The target is a pyridoxamine 5'-phosphate oxidase N-terminal domain-containing protein from a Deltaproteobacteria bacterium.

Target sequence: MVKLTQEMKDLVGRAEVAKVLATINPDGTPNVGPKMSTHVLDDGSLAYAEVTAKHHYENVKRDPRVAIAVVDWAGRAGFRFIGEAEIHESGELYDLEASRLPPEWKPRAAVRVKVSEVHSLSGPQAGERIL

Starting binder sequence: MLSEEERERERRLREEAEREAKEYFERILKLSDSDDDGEILLWYYLRIMKEFEGGGIEKAEKYAKEFREWAEEVLRELEEEKRRR

Computed backbone of the complex, before any changes:
């Protein structure tokens, strides 16, 4: 498990910055779309609330391999996080993720992403694995 | 610092956005087959709340208007698609 840098944590923590999740469909093609509740959970993990529970949720239940891209076009900063999803349908992580949502929204689950790689999407290292 | 009148306006705008977000989310979840409409709704909501946190009531009000316009348009499209099936 990697140790996220402060720059990575700062970018992920900006609510206006787009957060995009990639998961694996049953036919092996990628499913890619926003997961805007994405935030840093700890030094080696991200987390998001699974609020819609359509394709991404079913995909990670079957195959936990995921990627999350976080990109700030205006600031020319970005990272791709590679990891494995853990689904939590109750308990402390679930309660935390539910508390971060609009009032009375109830997620289907909280998802922890254990980060194994980080790639840069900007600057001289763009496209390179940096952790 | 916000005046008493501005704090009351902010409170009303925040509460309205919270109520609308719940109502829109429930409709989108029922009508949409994808994760995306609900996540974009959440993104708008988070932008609005971020501006309230920073004291930017004018920006928050602008984003709340955009939020409502977007949600109504998306729901109109989703409801039309359902009727055509």
């Amino acid at each position: 498990m990697v140790k996220l840098t402060q720059e990575m944590k700062d970018l992920v923590g900006r609510a206006e910055v787009a957060k995009v999740l990639a998961t694996i469909n049953p036919d092996g093609t990628p499913n890619v779309g926003p997961k805007m509740s994405t935030h840093v959970l700890d030094d080696g993990s991200l987390a998001y609330a699974e609020v819609t529970a359509k394709h991404h949720y079913e995909n990670v239940k079957r195959d936990p391999r995921v990627a999350i891209a976080v990109v700030d076009w205006a600031g020319r900063a970005g990272f791709r996080f590679i990891g494995e999803a853990e689904i939590h349908e109750s308990g402390e992580l679930y309660d935390l993720e539910a508390s971060r949502l609009p009032p009375e929204w109830k997620p289907r689950a909280a998802v922890r992403v254990k980060v194994s790689e980080v790639h840069s999407l900007s600057g001289p290292q763009a496209g390179e694995r940096i952790l | 610092m916000l005046s008493e009148e501005e704090r009351e306006r902010e409170r009303r705008l925040r509460e309205e956005a919270e109520r609308e977000a719940k109502e829109y989310f429930e409709r989108i979840l029922k009508l949409s087959d994808s994760d995306d409409d609900g996540e974009i709704l959440l993104w708008y909501y988070l932008r609005i709340m971020k501006e309230f946190e920073g004291g930017g009531i004018e920006k928050a009000e602008k984003y709340a208007k955009e939020f409502r316009e977007w949600a109504e348009e998306v729901l109109r499209e989703l409801e039309e698609e359902k009727r055509r099936r």

All structures here are modeled, and every binding outcome is a prediction drawn from those models, not a measurement.

The first mutant carries E53D, in the binder's second helix, and is predicted to bind worse. Neither side chain makes lasting contact with the target, so the contacts do not explain the result. Aspartate is a poorer helix former than glutamate, which may matter. The starting design remains the parent sequence.

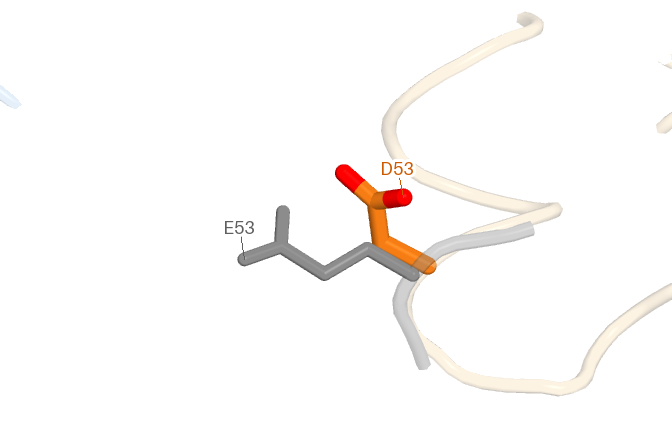
E53D, with the old side chain in gray and the new one in orange; target residues, blue in these close-ups, are too distant to appear here. These views use one predicted model apiece and draw its polar contacts as dashes; some don't hold up in repeat predictions, and the text doesn't count them.

With L42E, also in the second helix, predicted affinity is far lower. The leucine nestles among the target's S37, L101, P102 and W105, whereas the mutant cannot be placed reliably. Burying a carboxylate in this largely nonpolar patch probably costs too much.

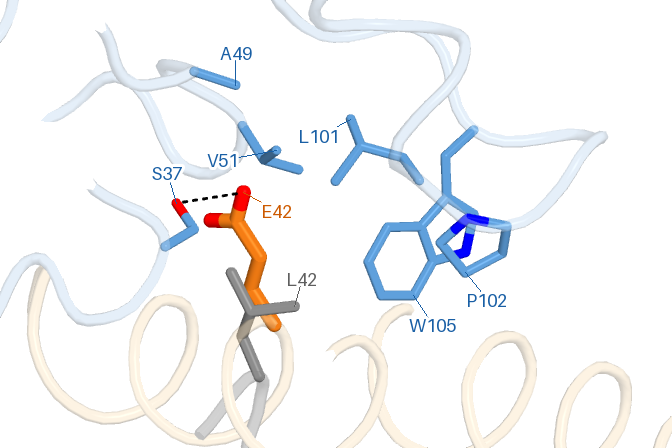
L42E with target residues S37, L101, P102 and W105.

Next door, W43S makes computed binding go down. Serine still touches the target's M36, but offers much less surface than an indole ring. Binder L46 gains target S37, while binder K22 and L42 lose E104 and P102, respectively. The bulky ring may help seat the helix.

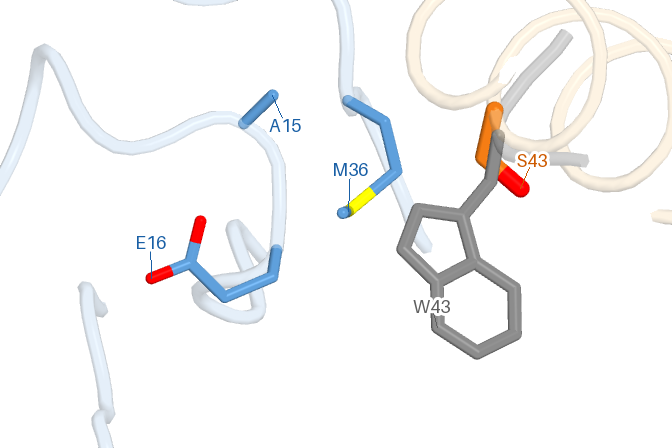
W43S with target residues A15, E16 and M36.

The pair F25I and D35S is predicted to be very damaging. In the parent sequence, F25 on the first helix lies against the target's V51 and W105. D35, early in the second helix, hydrogen bonds to target T52 and the backbone of K54, H55 and H56. Serine could hardly reproduce that network, but the mutant's placement is uncertain and either swap could be responsible.

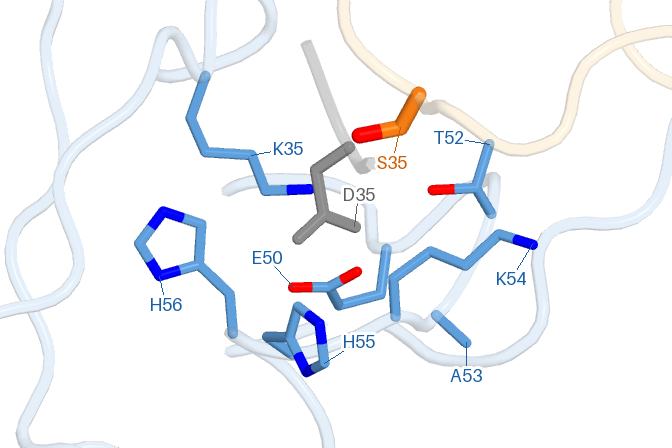
D35S with target residues including T52, K54, H55 and H56.

Predicted affinity decreases sharply when D35Q is combined with E39K, and no dependable complex emerges. Binder E39, a turn along from D35, normally forms a salt bridge with the target's K35 and hydrogen bonds to the backbone of M36. Lysine would turn that attraction into repulsion, though the simultaneous loss of the aspartate prevents assigning blame.

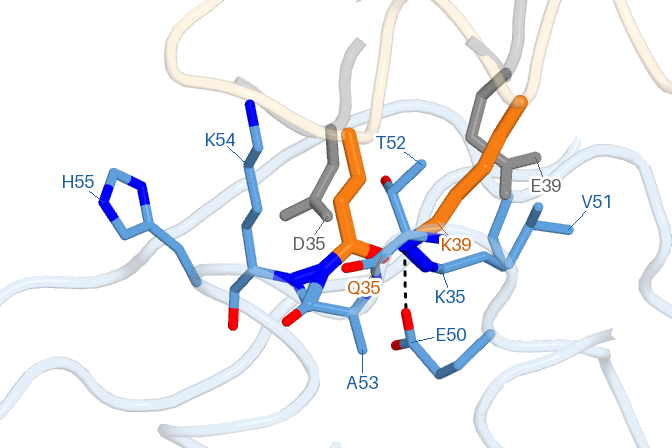
D35Q and E39K with target residues including K35, T52, K54 and H55.

The mutant with D35E and V74T is predicted to bind worse. Position 74, in the third helix, makes no sustained target contact. E35 keeps the charge and gains a hydrogen bond to target N31, but of the original hydrogen bonds retains only the one to the H55 backbone. Nearby binder contacts shift too. The longer side chain probably fits this site less well, although V74T could contribute.

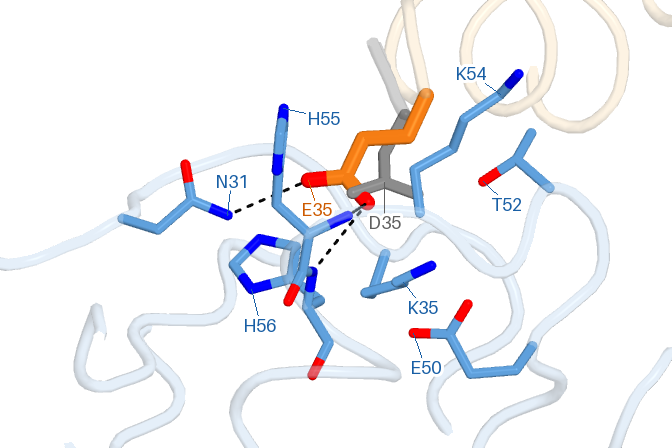
D35E with target residues including N31, T52, K54, H55 and H56.

D33S, in the loop between the first two helices, lowers predicted affinity. D33 uses its backbone to hydrogen bond with target H55, while serine only grazes K54 and H55. The aspartate side chain may help hold the loop in a shape that presents this bond.

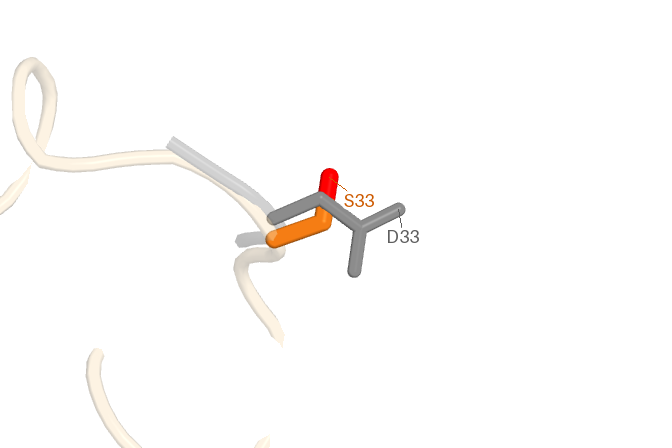
D33S, with no target residue near enough to be drawn.

Computed binding goes down steeply with D35N and E39Y, and the model finds no convincing arrangement. Together the swaps remove the charges facing the target's K54–H56 backbone and K35. Asparagine resembles aspartate in shape but is a weaker hydrogen bond acceptor, and tyrosine cannot form a salt bridge. Their separate effects are unknown.

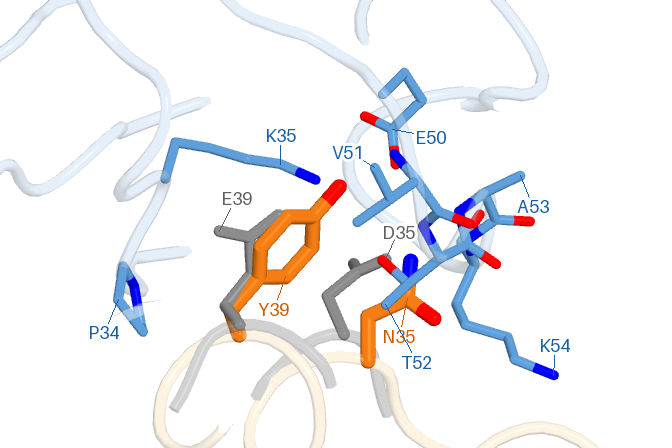
D35N and E39Y, laid onto the earlier design's pose, with target residues including P34, K35, T52 and K54.

L29K, late in the first helix, is predicted to be advantageous. The backbone hydrogen bond to target K54 survives, while both this position and binder D35 lose contact with T52. The contacts offer no clear reason for the gain, though lysine may suit a partly exposed edge better than leucine. This mutant becomes the parent sequence.

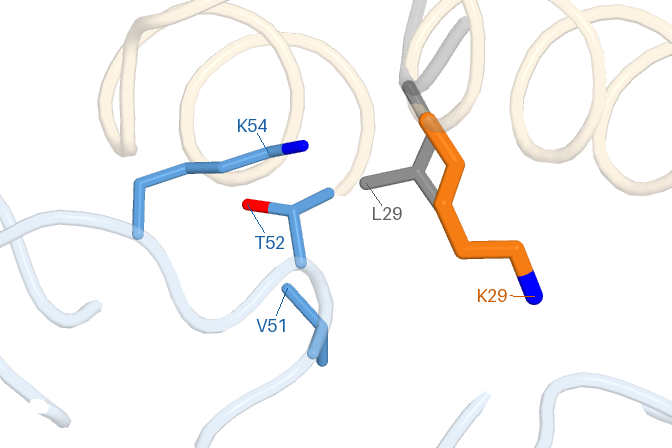
L29K with target residues V51, T52 and K54.

On this new background, predicted affinity is lower with L46F in the second helix. Phenylalanine presses against target M36, which leucine only brushes, but binder L42 loses M36 and S37. The ring seems to gain contact at its neighbor's expense.

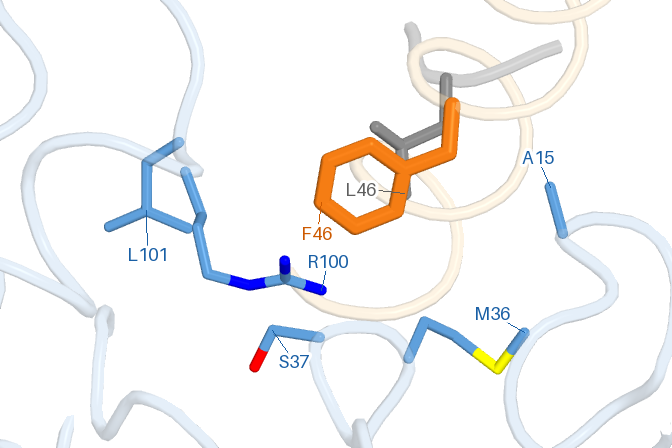
L46F with target residues including A15, M36 and S37.

Combining F25Q with Y45W gives a mutant predicted to bind much worse. F25 normally meets target V51 and W105, while Y45, on the second helix, rests on P102, a common pairing of aromatic ring and proline. With no trustworthy model of the new complex, the smaller, polar glutamine and the larger tryptophan are both suspects.

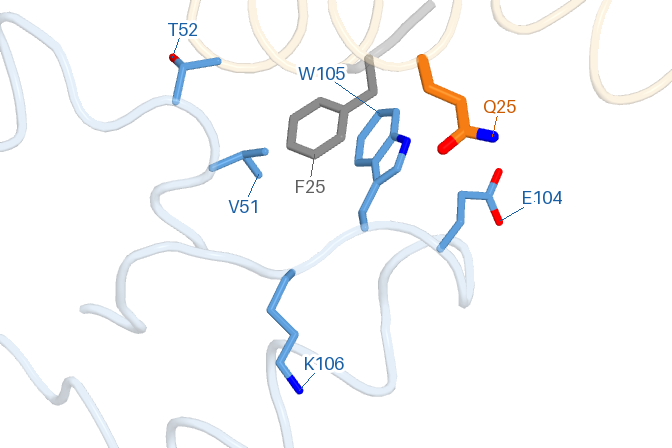
F25Q with target residues including V51, T52 and W105.

When F25Q comes with K22V, a turn earlier in the first helix, predicted affinity increases. Q25 keeps the contacts with target V51 and W105, so an aromatic ring is not essential here. V22 touches target E104, as lysine did. Elsewhere, binder A21 gains W105, K29 reaches T52, and D35 hydrogen bonds to N31. Smaller side chains may let the helix settle more snugly, but neither swap can take sole credit. Both enter the parent sequence.

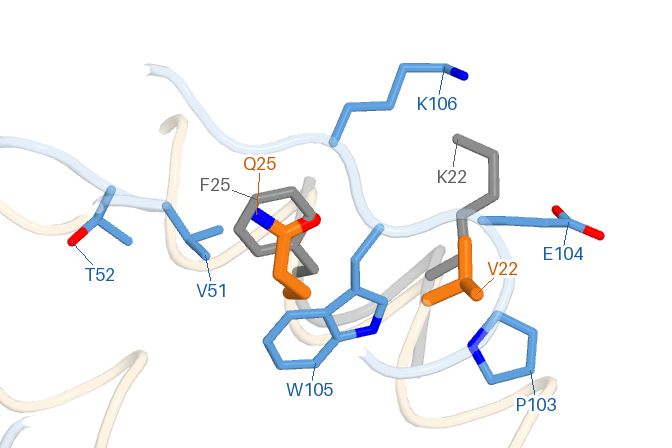
F25Q and K22V with target residues including V51, E104 and W105.

The pair S34D and L46F is predicted to be highly damaging. Loop position 34 only skims target T52 and K54 with either side chain, while F46 keeps M36 and trades A15 for S37. Despite some new contacts, binder S32 loses its backbone hydrogen bond to K54, and D35 loses its bond to N31 and its close fit against H55. Both swaps may contribute.

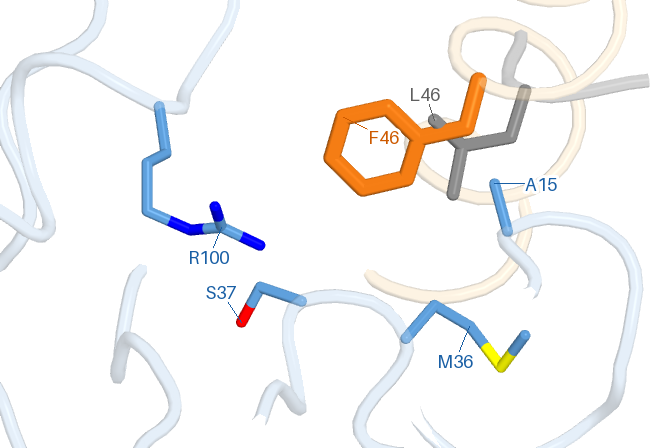
L46F with target residues A15, M36, S37 and R100.

K29R with Y45R sends computed binding far down, leaving the binder's position unresolved. K29R preserves the charge beside target T52 and K54, whereas Y45R replaces the ring on P102 with a flexible, charged chain. The latter looks more disruptive, but it is not tested alone.

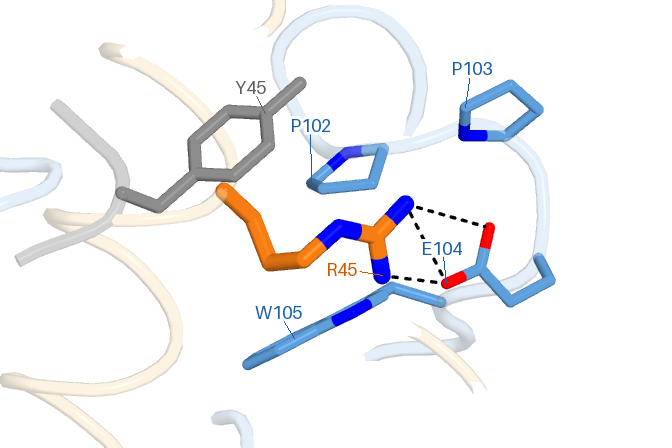
Y45R with target residues P102, P103, E104 and W105.

Predicted affinity is much lower for A21I, in the first helix. Isoleucine keeps target W105 and adds P102, yet binder Q25 loses V51, K29 loses T52, and S32 loses its hydrogen bond to K54. The branched side chain probably wedges the helix away, weakening contacts farther along.

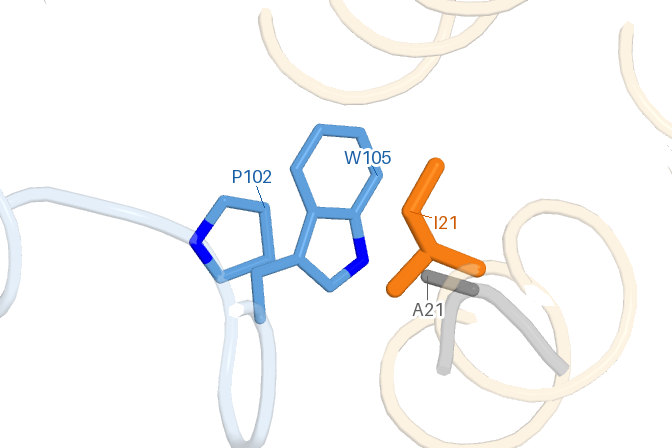
A21I with target residues P102 and W105.

Y45W alone is predicted to bind far worse. Where tyrosine lay against target P102, tryptophan yields no credible bound structure, perhaps because its larger ring fits poorly. This swap may therefore account for the earlier loss when it accompanied F25Q.

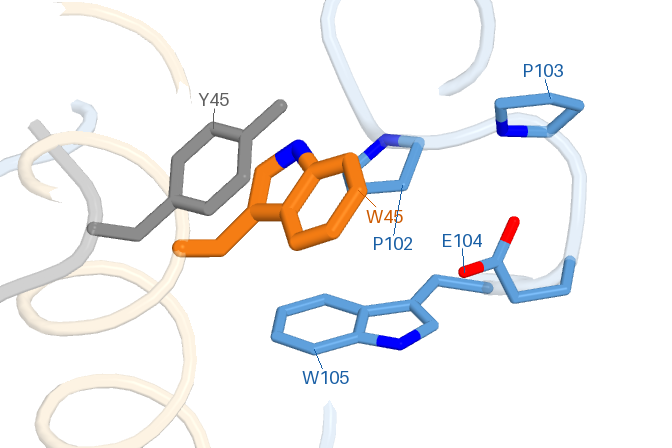
Y45W with target residues P102, P103, E104 and W105.

With S34D by itself, predicted affinity decreases greatly. The residue still has only glancing target contacts, but binder K29 loses T52, and D35 exchanges its N31 hydrogen bond for one to T52 and fits less closely against H55. Another acid beside the binder's D33, D35 and D36 may distort the loop. This swap could explain much of the loss seen in its pairing with L46F.

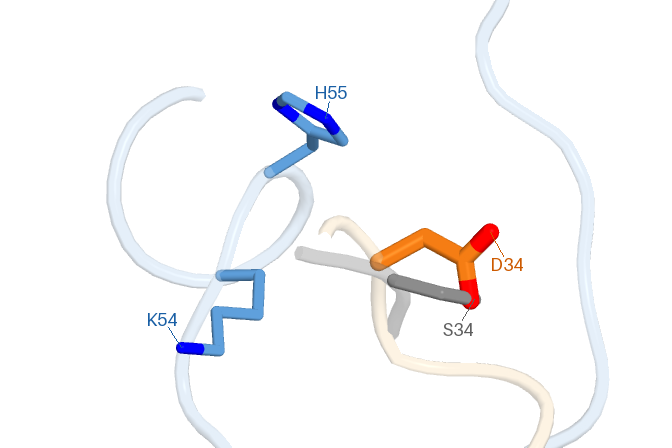
S34D with target residues K54 and H55.

Together, Y45W and L46F are predicted to be severely damaging. W45 reaches target L101 as well as P102, and F46 adds S37 to A15 and M36. However, binder K29 loses T52, and D35 loses its N31 bond and close contact with H55. Extra bulk on this part of the helix seems to disturb the polar contacts at its start.

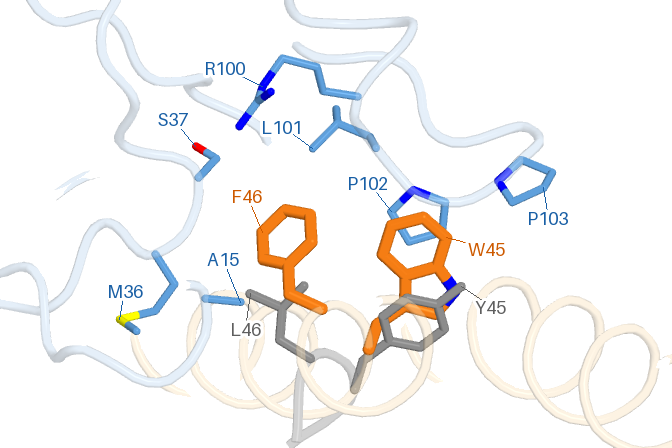
L46F and Y45W with target residues including A15, M36, S37, L101 and P102.

The best design overall carries K22V, F25Q and L29K. It is predicted to bind better than the starting design, and its interface is modeled with confidence.

Final binder sequence: MLSEEERERERRLREEAEREAVEYQERIKKLSDSDDDGEILLWYYLRIMKEFEGGGIEKAEKYAKEFREWAEEVLRELEEEKRRR

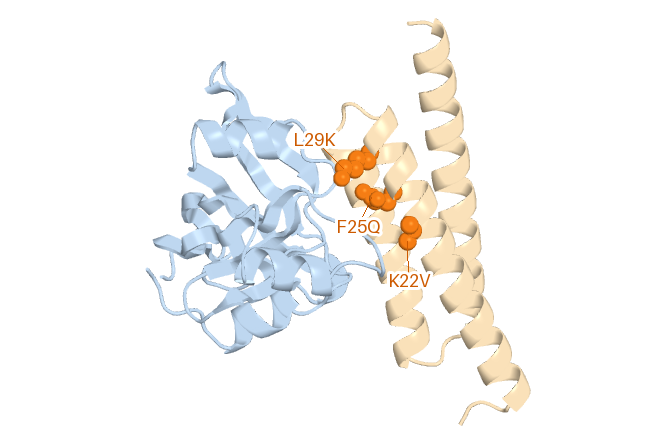
The final complex, with the target in pale blue, the binder in pale orange and the side chains that differ from the start as orange spheres.

For this target, the predictions favor a close nonpolar fit beside a precisely placed polar anchor. The nonpolar part needs binder L42 against target M36, P102 and W105, tyrosine at 45 on P102, and bulky W43 with the more modest L46 around M36. The anchor is binder D35 on the target's K54–H56 backbone, supported by the S32–S34 loop and by E39 pairing with target K35. Every mutant altering D35 or E39 has lower predicted affinity, although neither is changed alone.

On the first helix, the predictions favor a small A21 against target W105, V22 and Q25 as a pair, and lysine at 29. They disfavor a charge at 42, an acid at 34, serine at 33 or 43, aspartate at 53, and added bulk at 21, 45 or 46, where new local contacts tend to come with losses elsewhere.